# Shaping an antibody interface against Klebsiella PilZ

The target was the pilus assembly protein PilZ from Klebsiella.

Target sequence: MVQRRRDPRFRLRHEHEFFCHGRHKNGENYLFEIKDISDGGCALMTRSPNLKFLSHNAILKNAILALAEYGEITVDLVIKNVVMVTLDDNEKSDSYYQISCQFKFRHLDNKKRIEKVLLDLIMEAKRKKRV

Starting antibody Fv: VH: DVQLKQSGSSLVQPSQSLSVTCTVSGFSLSEYATHWVRQSPGKGLEWLGVILWDGEAHYNAAFISRLSITKDNSKSQVFFKMNSLQARDTAIYYCARPSEPDNPFTAPAYWGQGTSVTVSS VL: DIQVTQTPSSLSASLGGKVTITCKTSQDINRLLAWYQHKPGKGPRLLIHYAKLKRPGIPSRFSGSGSGRDYSFSISNLEPEDIATYYCLQFVKFLTFGGGTKLEIK

Predicted starting complex, target first:
């Protein structure tokens, strides 16, 4: 279904530390971690989402993808799925929300910027593997 | 090219007003907020206020009684005015823009060259 | 009103060494914190935002960390060009700078 028709995804590791920052209509800031990214979307992670703004097909306008050395890219995010992920860690039960998003670009240049970032990430991963 | 160009250095008499014009290029004031920040020898960097894309201004409480920030989108100019200057207001004044539009509460990433203001004794 | 307490107010360190600067806030700011370098005659330079994300072109010897109310900034392998005053900034609601840390290298 949705997973079967998806762009190639680059899974981010701890060393990447990319974030998605924005403001809900009520003025509340959100800061999500980016778990993976592709040409057409991303998966985000947070422990404290404001779920009333994250319904299916809701739009997070002017979300900022903060991509460290690759700069910031502003996109609209169309929410596709929100799931609670439960982690079993020894005696503790822990959980977070994973948010699946599609990009909606207001400027075609930002789509090209995402594509370049993905290419650079892939090339960097290959270079580290050879070293 | 994102640029913020400020009017030149000023020598101001005590109790008089300071006016600084920030002329921007490479972006639209209807899309971005503009912050004002000063650097003084005694206090370092100090946030003074912001004017939003829609023209609404917000000020640091310590300055609100004597500070006015306005703009003209068609001229790409932001106007900073501060009244009742004293010797302690001697500082370098900066205009600055956030990295992205529609969120004035991202860290300012683009800065003007600064306007050195001296309040004579 | 969010208070930002930056320590120390000044530092002296040797070339090649490492320094750490701390910012504490009066409330949880959820990593909406930035670090700036300010040199005489130049505008402030944004080094790090979101507590630990380096801006493009910032050397790897600069780093940031922290969450909640407690944040740290470090410079390793100190170079002469690092002589500057460093500031943290909270950007949750409006802006508040820390008091600054003047770095000298001996």
């Amino acid at each position: 279904m949705v997973q079967r028709r998806r762009d190639p995804r680059f899974r981010l590791r701890h060393e990447h530390e990319f974030f998605c920052h924005g403001r809900h209509k009520n003025g509340e800031n959100y800061l999500f971690e980016i778990k993976d990214i592709s040409d057409g979307g991303c998966a985000l992670m947070t422990r404290s989402p404001n779920l009333k703004f994250l319904s299916h097909n809701a739009i997070l306008k002017n979300a900022i993808l903060a991509l460290a050395e690759y700069g910031e890219i502003t996109v609209d995010l169309v929410i596709k799925n929100v799931v609670m992920v439960t982690l079993d860690d020894n005696e503790k039960s822990d959980s977070y929300y994973q948010i699946s998003c599609q990009f909606k670009f207001r400027h075609l240049d930002n789509k090209k910027r995402i594509e370049k970032v993905l290419l650079d990430l892939i090339m960097e991963a290959k270079r580290k593997k050879r070293v | 090219d994102v640029q913020l160009k400020q009017s030149g250095s000023s020598l101001v008499q005590p109790s008089q007003s300071l006016s600084v014009t920030c002329t921007v290029s490479g972006f639209s004031l209807s899309e971005y907020a503009t912050h004002w920040v000063r650097q003084s020898p005694g206090k370092g960097l100090e946030w003074l206020g912001v004017i939003l894309w829609d023209g609404e201004a917000h000020y640091n409480a310590a300055f609100i009684s004597r500070l006015s920030i306005t703009k003209d989108n068609s001229k790409s100019q932001v106007f900073f005015k501060m009244n009742s200057l004293q010797a302690r207001d001697t500082a370098i004044y900066y205009c600055a823009r956030p990295s992205e539009p529609d969120n004035p509460f991202t860290a300012p990433a683009y800065w003007g060259q600064g306007t050195s203001v001296t309040v004579s004794s | 009103d969010i208070q930002v307490t930056q320590t120390p107010s000044s530092l002296s360190a040797s070339l090649g060494g490492k320094v750490t600067i701390t910012c504490k806030t009066s409330q949880d700011i959820n990593r909406l914190l930035a670090w700036y370098q300010h040199k005489p005659g130049k505008g402030p330079r944004l080094l790090i935002h979101y507590a630990k994300l380096k801006r493009p072109g910032i050397p790897s010897r600069f780093s940031g960390s922290g969450s909640g109310r407690d944040y740290s900034f470090s410079i390793s392998n100190l170079e002469p060009e690092d002589i500057a005053t460093y500031y943290c900034l909270q950007f949750v609601k409006f802006l508040t700078f820390g008091g600054g840390t003047k770095l000298e290298i001996k």

All structures and binding changes described here were computed predictions, not experimental observations.

## The light-chain contacts and neighbouring CDR-H3

The first variant combined L:Asn30→Gln, L:Leu32→Ile and L:Lys52→Ser (H: and L: mark the antibody chains, each numbered sequentially; target residues have no prefix). In CDR-L1, L:Asn30 had grazed Leu31, while L:Leu32 lay against His21, Asn29 and Leu31. In CDR-L2, L:Lys52 had touched Phe19 and formed a salt bridge with Glu17. Predicted affinity declined, and the starting design remained the parent sequence. The variant could not be placed reliably on the target, and no single replacement could be blamed.

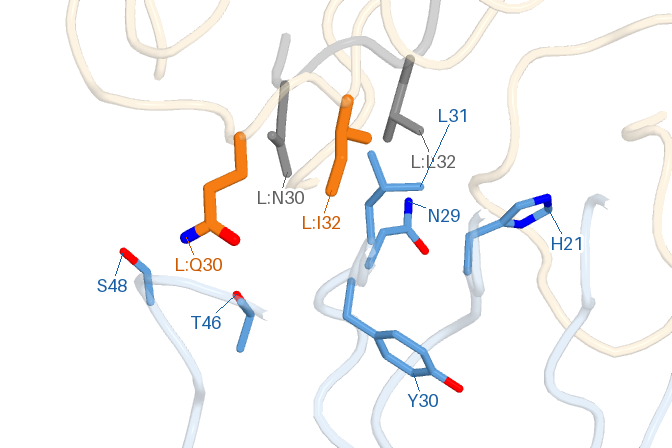
L:Leu32→Ile and L:Asn30→Gln near His21, Asn29 and Leu31, with old side chains gray, new ones orange and target residues blue. Only one of the repeated predictions is pictured each time, with dashes for its possible hydrogen bonds; the description keeps to bonds found in a majority of the models.

Next came H:Phe105→Trp and H:Thr106→Gly in CDR-H3, together with L:Arg55→Lys. The phenylalanine had rested on Arg23, the threonine had brushed His21 and Ile64, and the arginine had paired with Glu72. This variant showed poorer predicted binding. Its binding geometry was uncertain, so contacts offered no explanation.

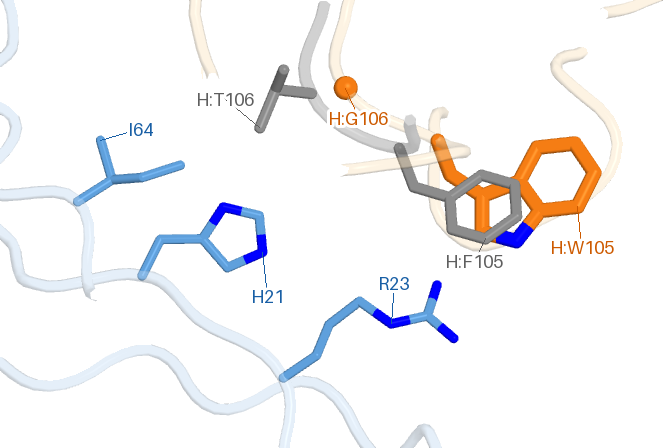
H:Phe105→Trp and H:Thr106→Gly overlaid on the parent pose, beside His21, Arg23 and Ile64.

L:Lys52→Asn changed only the lysine that met Glu17 and Phe19. The modelled interface was plausibly less stable. No dependable structure emerged, but asparagine, like the earlier serine, is short and neutral, so losing the salt bridge was a likely cost.

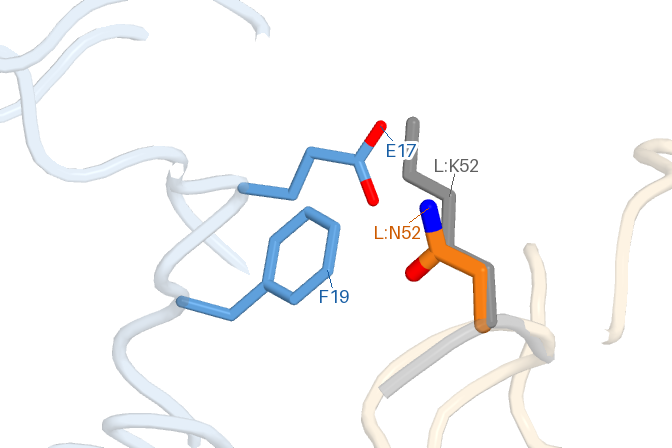
L:Lys52→Asn overlaid on the parent pose, beside Glu17 and Phe19.

L:Tyr50→Ser replaced a CDR-L2 residue that lay against Phe19, His21, Leu31 and Ala66 and hydrogen-bonded to His21. The computed affinity trailed that of the parent sequence. The new contacts were unresolved, though serine was presumably unable to cover the largely nonpolar patch beneath the ring.

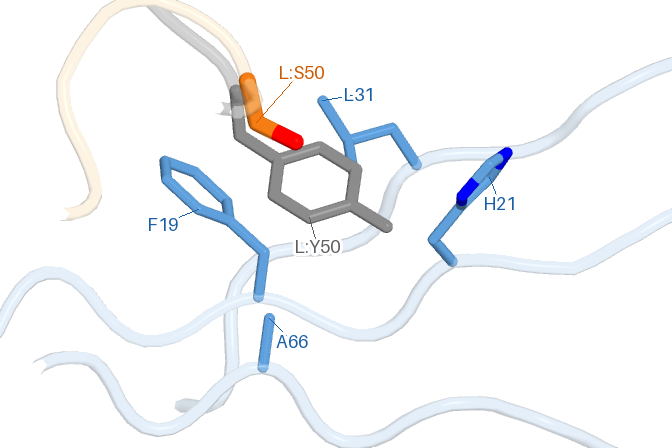
L:Tyr50→Ser overlaid on the parent pose, among Phe19, His21, Leu31 and Ala66.

Another variant joined L:Arg31→Tyr, L:Leu32→Pro and L:Val92→Thr. The original residues had supplied, respectively, a salt bridge to Glu33, packing around His21, and a main-chain hydrogen bond to Asn29. The predicted strength of binding shrank, and no clear pose was found. Lost charge pairing or proline's constraint on the loop could have contributed, but neither was tested alone.

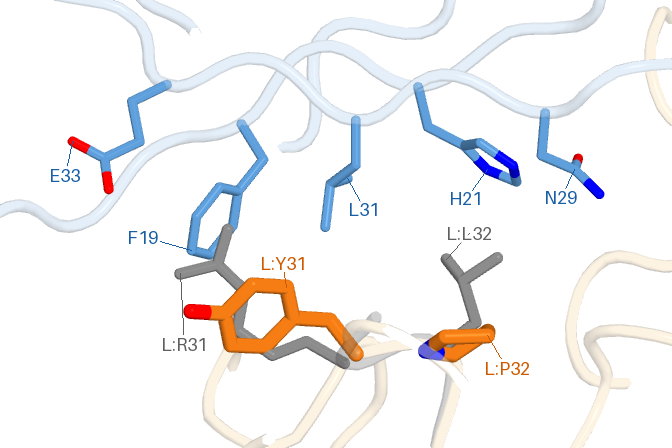
L:Leu32→Pro and L:Arg31→Tyr overlaid on the parent pose, near His21, Asn29, Leu31 and Glu33.

L:Tyr50→Ile, L:Arg55→Tyr and L:Pro56→His together altered the ring over His21, the salt bridge to Glu72 and a contact with Glu69. Modelled affinity fell. There was no trustworthy complex to inspect, although the chemistry suggested a cost from giving up both the L:Tyr50 ring and the positive charge.

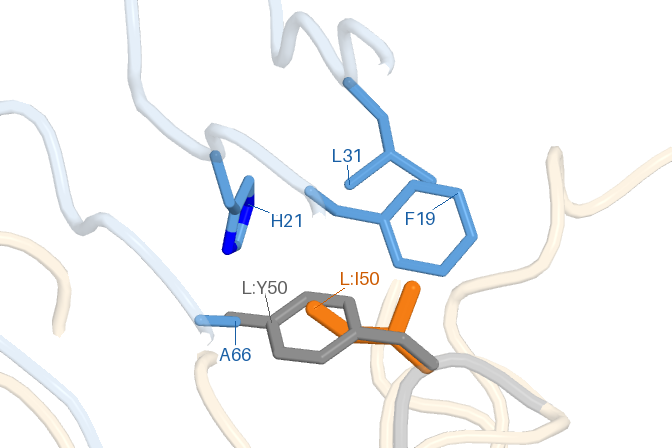
L:Tyr50→Ile overlaid on the parent pose, with Phe19, His21, Leu31 and Ala66.

## CDR-L3 and the CDR-H3 loop

L:Val92→Asn changed a CDR-L3 residue that had bonded to Asn29 through its backbone. The variant showed far better predicted binding and became the parent sequence. The asparagine kept that bond and added a side-chain hydrogen bond to Asn29, which valine cannot make. Elsewhere, H:Ser99 gained a hydrogen bond to Glu72 and H:Glu100 a salt bridge to Arg113, so the benefit may have extended beyond the local amide pairing.

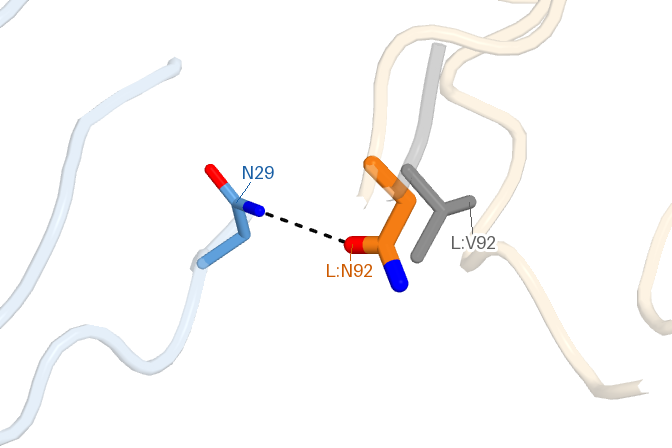
L:Val92→Asn beside Asn29.

H:Ser99→Gln then replaced the serine that had just engaged Glu72. In the prediction, the interface was plausibly less stable. Glutamine only skimmed Glu72, and the bridge from H:Glu100 to Arg113 disappeared. A short hydroxyl probably suited this spacing better than a long amide.

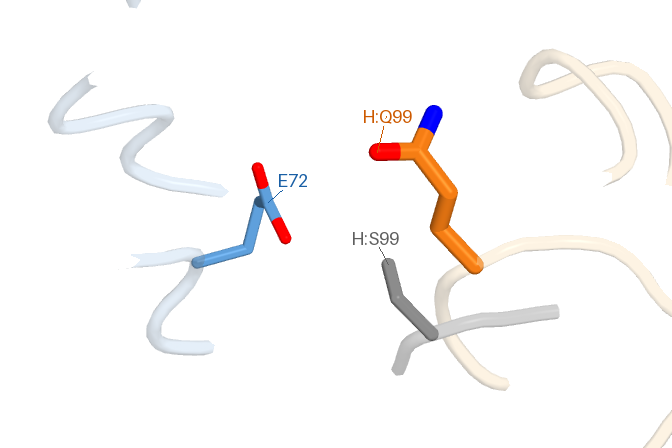
H:Ser99→Gln beside Glu72.

H:Thr106→Leu replaced a residue in only glancing contact with His21 and Ile64. The expected affinity exceeded that of the parent sequence, and the replacement was kept. Leucine settled against Ile64, plausibly because its longer, nonpolar side chain could reach that hydrophobic surface. H:Pro104 also met Arg23 and the H:Asp102 backbone bonded to Asn62, although H:Glu100 lost its bridge to Arg113.

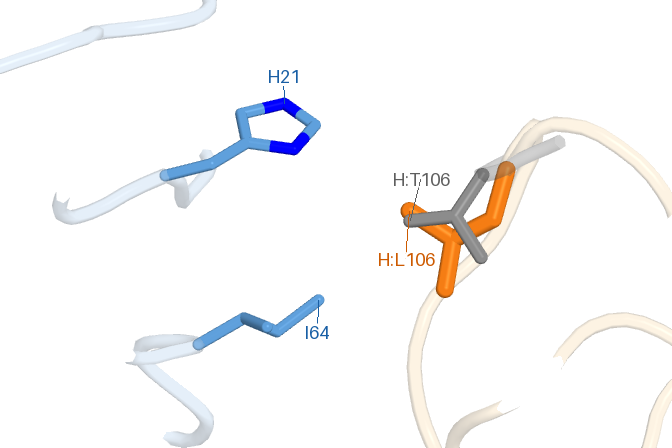
H:Thr106→Leu near His21 and Ile64.

H:Asp102→Gly replaced the residue making that backbone bond, whose side chain also formed a salt bridge with the target's Arg106. The computed strength of binding grew, and glycine was carried forward. It scarcely reached Asn62, and H:Asn103 lost its packing against Ile64, so the contacts did not explain the gain. Glycine's backbone freedom may have eased strain in the loop.

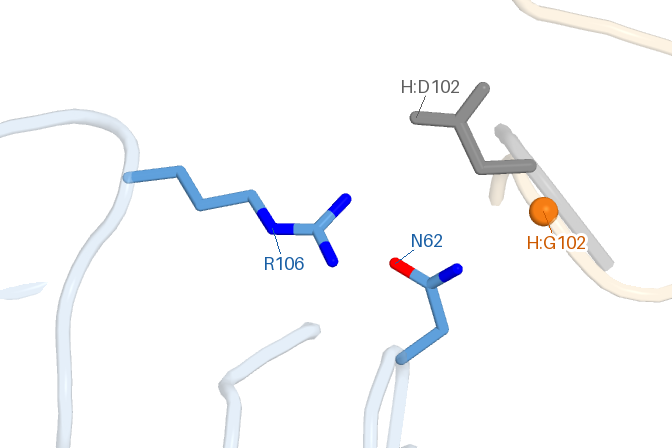
H:Asp102→Gly near the target's Asn62 and Arg106.

## The strand surface around His21

L:Leu32→Val shortened a side chain resting on His21 and Asn29. Predicted affinity declined sharply, and the variant had no well-defined pose. Leucine's reach and shape probably mattered, consistent with the earlier losses in combinations containing isoleucine or proline here.

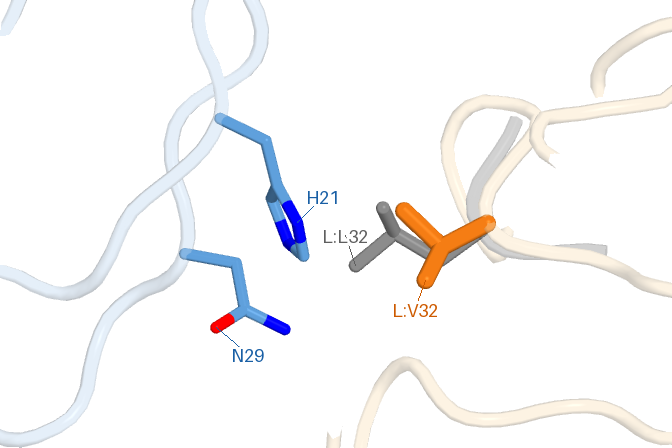
L:Leu32→Val beside His21 and Asn29.

L:Tyr50→Leu exchanged the tyrosine that now hydrogen-bonded to His21 and covered His21, Leu31 and Ala66. This variant showed much poorer modelled binding. Leucine still touched His21 and Leu31 but lost the hydrogen bond and Ala66. Its neighbours loosened too, L:Leu32 leaving His21 and L:Leu53 leaving Ala66, and new contacts elsewhere did not compensate. Hydrophobicity alone apparently could not substitute for a broad ring bearing a hydroxyl.

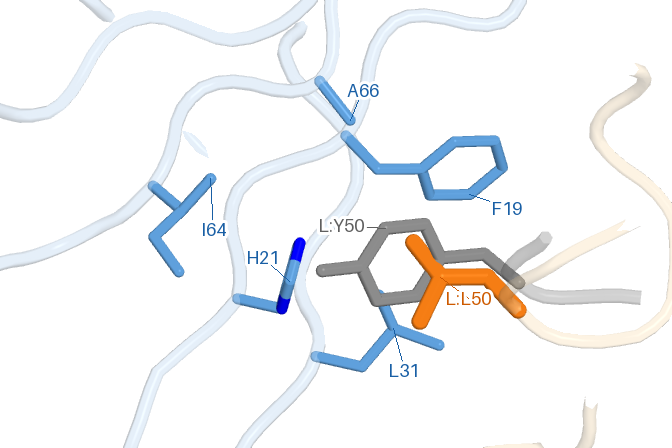
L:Tyr50→Leu among Phe19, His21, Leu31, Ile64 and Ala66.

## CDR-L2 over Phe19, Ala66 and Ala68

L:Leu53→Phe put a ring where leucine had lain against Phe19, Ala66 and Ala68. The computed interface was plausibly far less stable. Phenylalanine kept the same partners, but L:Lys52 lost Phe19 and L:Pro56 lost Glu69. The ring may have unsettled the loop, though these changes hardly accounted for so large a loss.

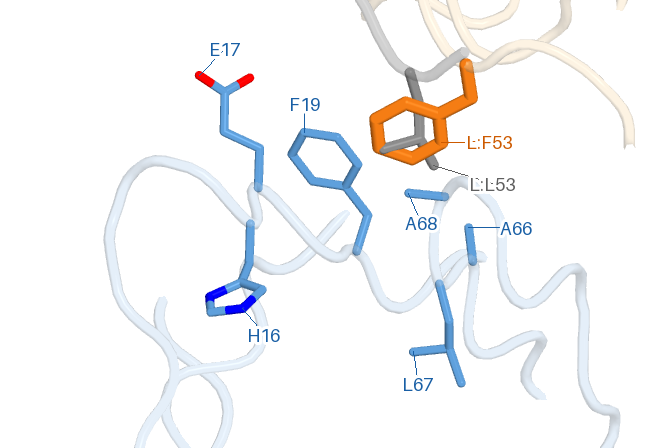
L:Leu53→Phe near Phe19, Ala66 and Ala68.

L:Leu53→Asp offered the same nonpolar patch a carboxylate. Its predicted affinity trailed far behind that of the parent sequence. No reliable geometry was obtained, but burying a negative charge here, close to Glu17, was probably unfavourable.

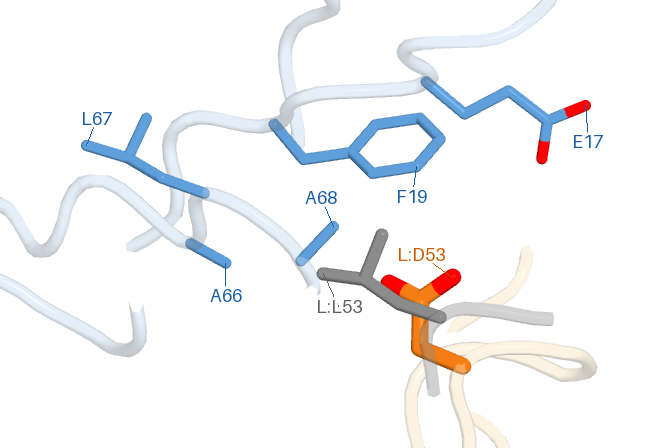
L:Leu53→Asp near Glu17, Phe19, Ala66 and Ala68.

H:Pro104→Val, L:Leu53→Ile and L:Asn92→Gln were made together, at residues that had respectively touched Arg23, covered the Phe19 patch and hydrogen-bonded to Asn29. The expected strength of binding shrank greatly. Without a credible pose, the effects of freeing the loop, moving a branch point and lengthening the amide could not be separated.

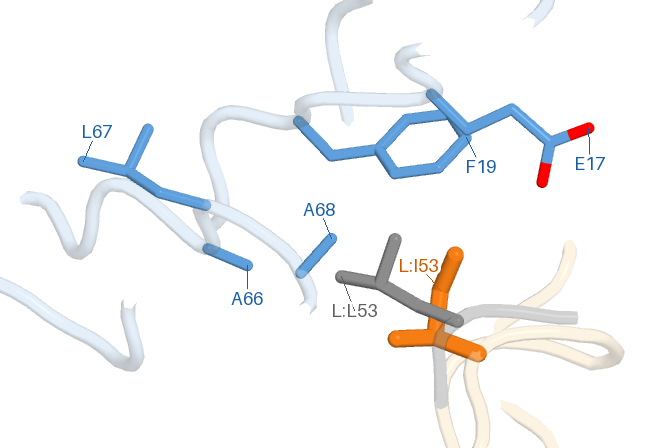
L:Leu53→Ile beside Phe19, Ala66 and Ala68.

L:Leu53→Trp placed the largest side chain at leucine's site on Phe19, Ala66 and Ala68. Computed affinity declined, though less than with phenylalanine. Tryptophan lay against Glu17 and Ala68, leaving Phe19 and Ala66. CDR-H3 contacts also rearranged, with H:Glu100 regaining Arg113 and the H:Pro101 backbone bonding to Thr74, which perhaps offset part of the loss.

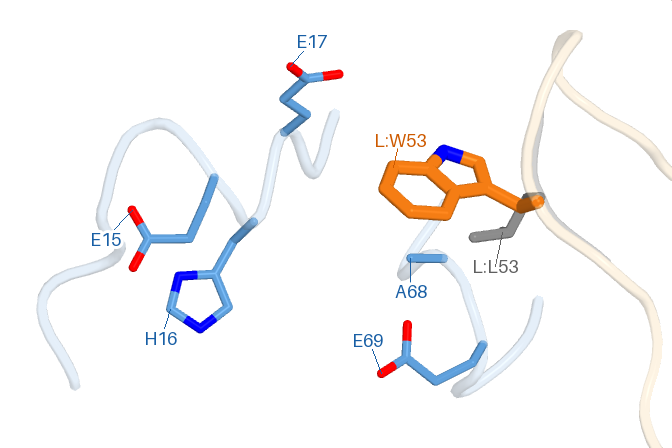
L:Leu53→Trp near Glu17, Ala68 and Glu69, with the parent antibody overlaid on the variant's pose.

Another combination comprised H:Thr34→Val, H:Asn103→Gln and L:Leu53→His. The threonine, in CDR-H1, had made no lasting target contact, the asparagine had leaned on Arg23, and the leucine had covered Phe19, Ala66 and Ala68. The variant showed better predicted binding, and all three replacements were kept. L:His53 preserved leucine's packing while hydrogen-bonding to the backbone of Glu17 and Ala68. H:Gln103 lay against Gly22 and Ile64 and bonded to the Asn62 backbone, H:Glu100 regained Arg113, and H:Val34 still had no steady partner. Adding backbone bonds to packing plausibly helped, but no replacement could be credited alone.

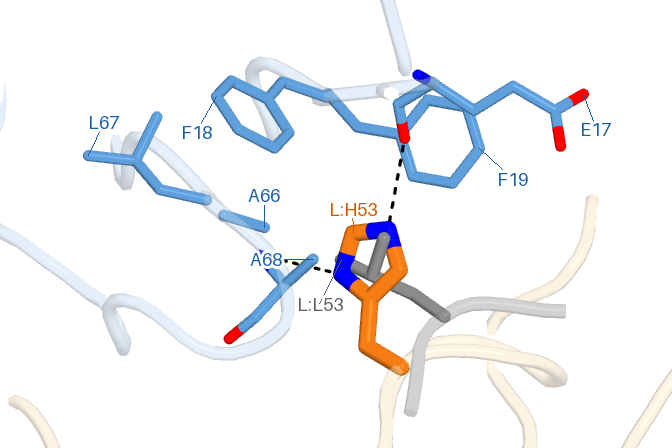
L:Leu53→His among Glu17, Phe19, Ala66 and Ala68.

## The whole interface

That variant was the best overall, with far better predicted binding than the starting design. It carried H:Thr34→Val, H:Asp102→Gly, H:Asn103→Gln, H:Thr106→Leu, L:Leu53→His and L:Val92→Asn.

Final sequence: VH: DVQLKQSGSSLVQPSQSLSVTCTVSGFSLSEYAVHWVRQSPGKGLEWLGVILWDGEAHYNAAFISRLSITKDNSKSQVFFKMNSLQARDTAIYYCARPSEPGQPFLAPAYWGQGTSVTVSS VL: DIQVTQTPSSLSASLGGKVTITCKTSQDINRLLAWYQHKPGKGPRLLIHYAKHKRPGIPSRFSGSGSGRDYSFSISNLEPEDIATYYCLQFNKFLTFGGGTKLEIK

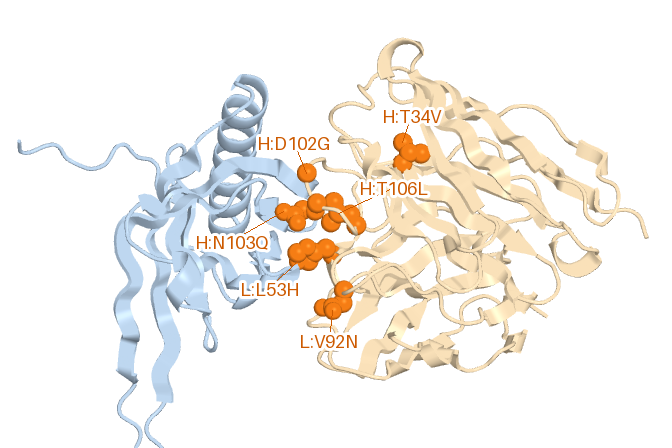
The final complex, with PilZ pale blue, the antibody pale orange and side chains that differ from the start as orange spheres.

The predictions favoured a binder that covered the strand surface of Phe19, His21, Leu31, Ile64 and Ala66 with closely fitted side chains: a hydrogen-bonding ring at L:Tyr50 and aliphatic packing from L:Leu32 and H:Leu106. Around that core they favoured short polar groups, with L:Asn92 by Asn29 and H:Ser99 by Glu72, and a positive L:Lys52 opposite Glu17. L:Asn92 brought the largest predicted gain, although only its backbone bonds persisted in the final model. L:Arg55 and H:Glu100 supplied further salt bridges but were never tested alone. The models also preferred glycine to aspartate at H:102 and, within a combination, L:His53 and H:Gln103, which both packed and reached the target's backbone.

They disfavoured serine or leucine at L:50, valine at L:32, asparagine at L:52 and the longer glutamine at H:99. At L:53, aspartate, phenylalanine and tryptophan all weakened predicted binding, suggesting that this site suited a moderately sized side chain without negative charge.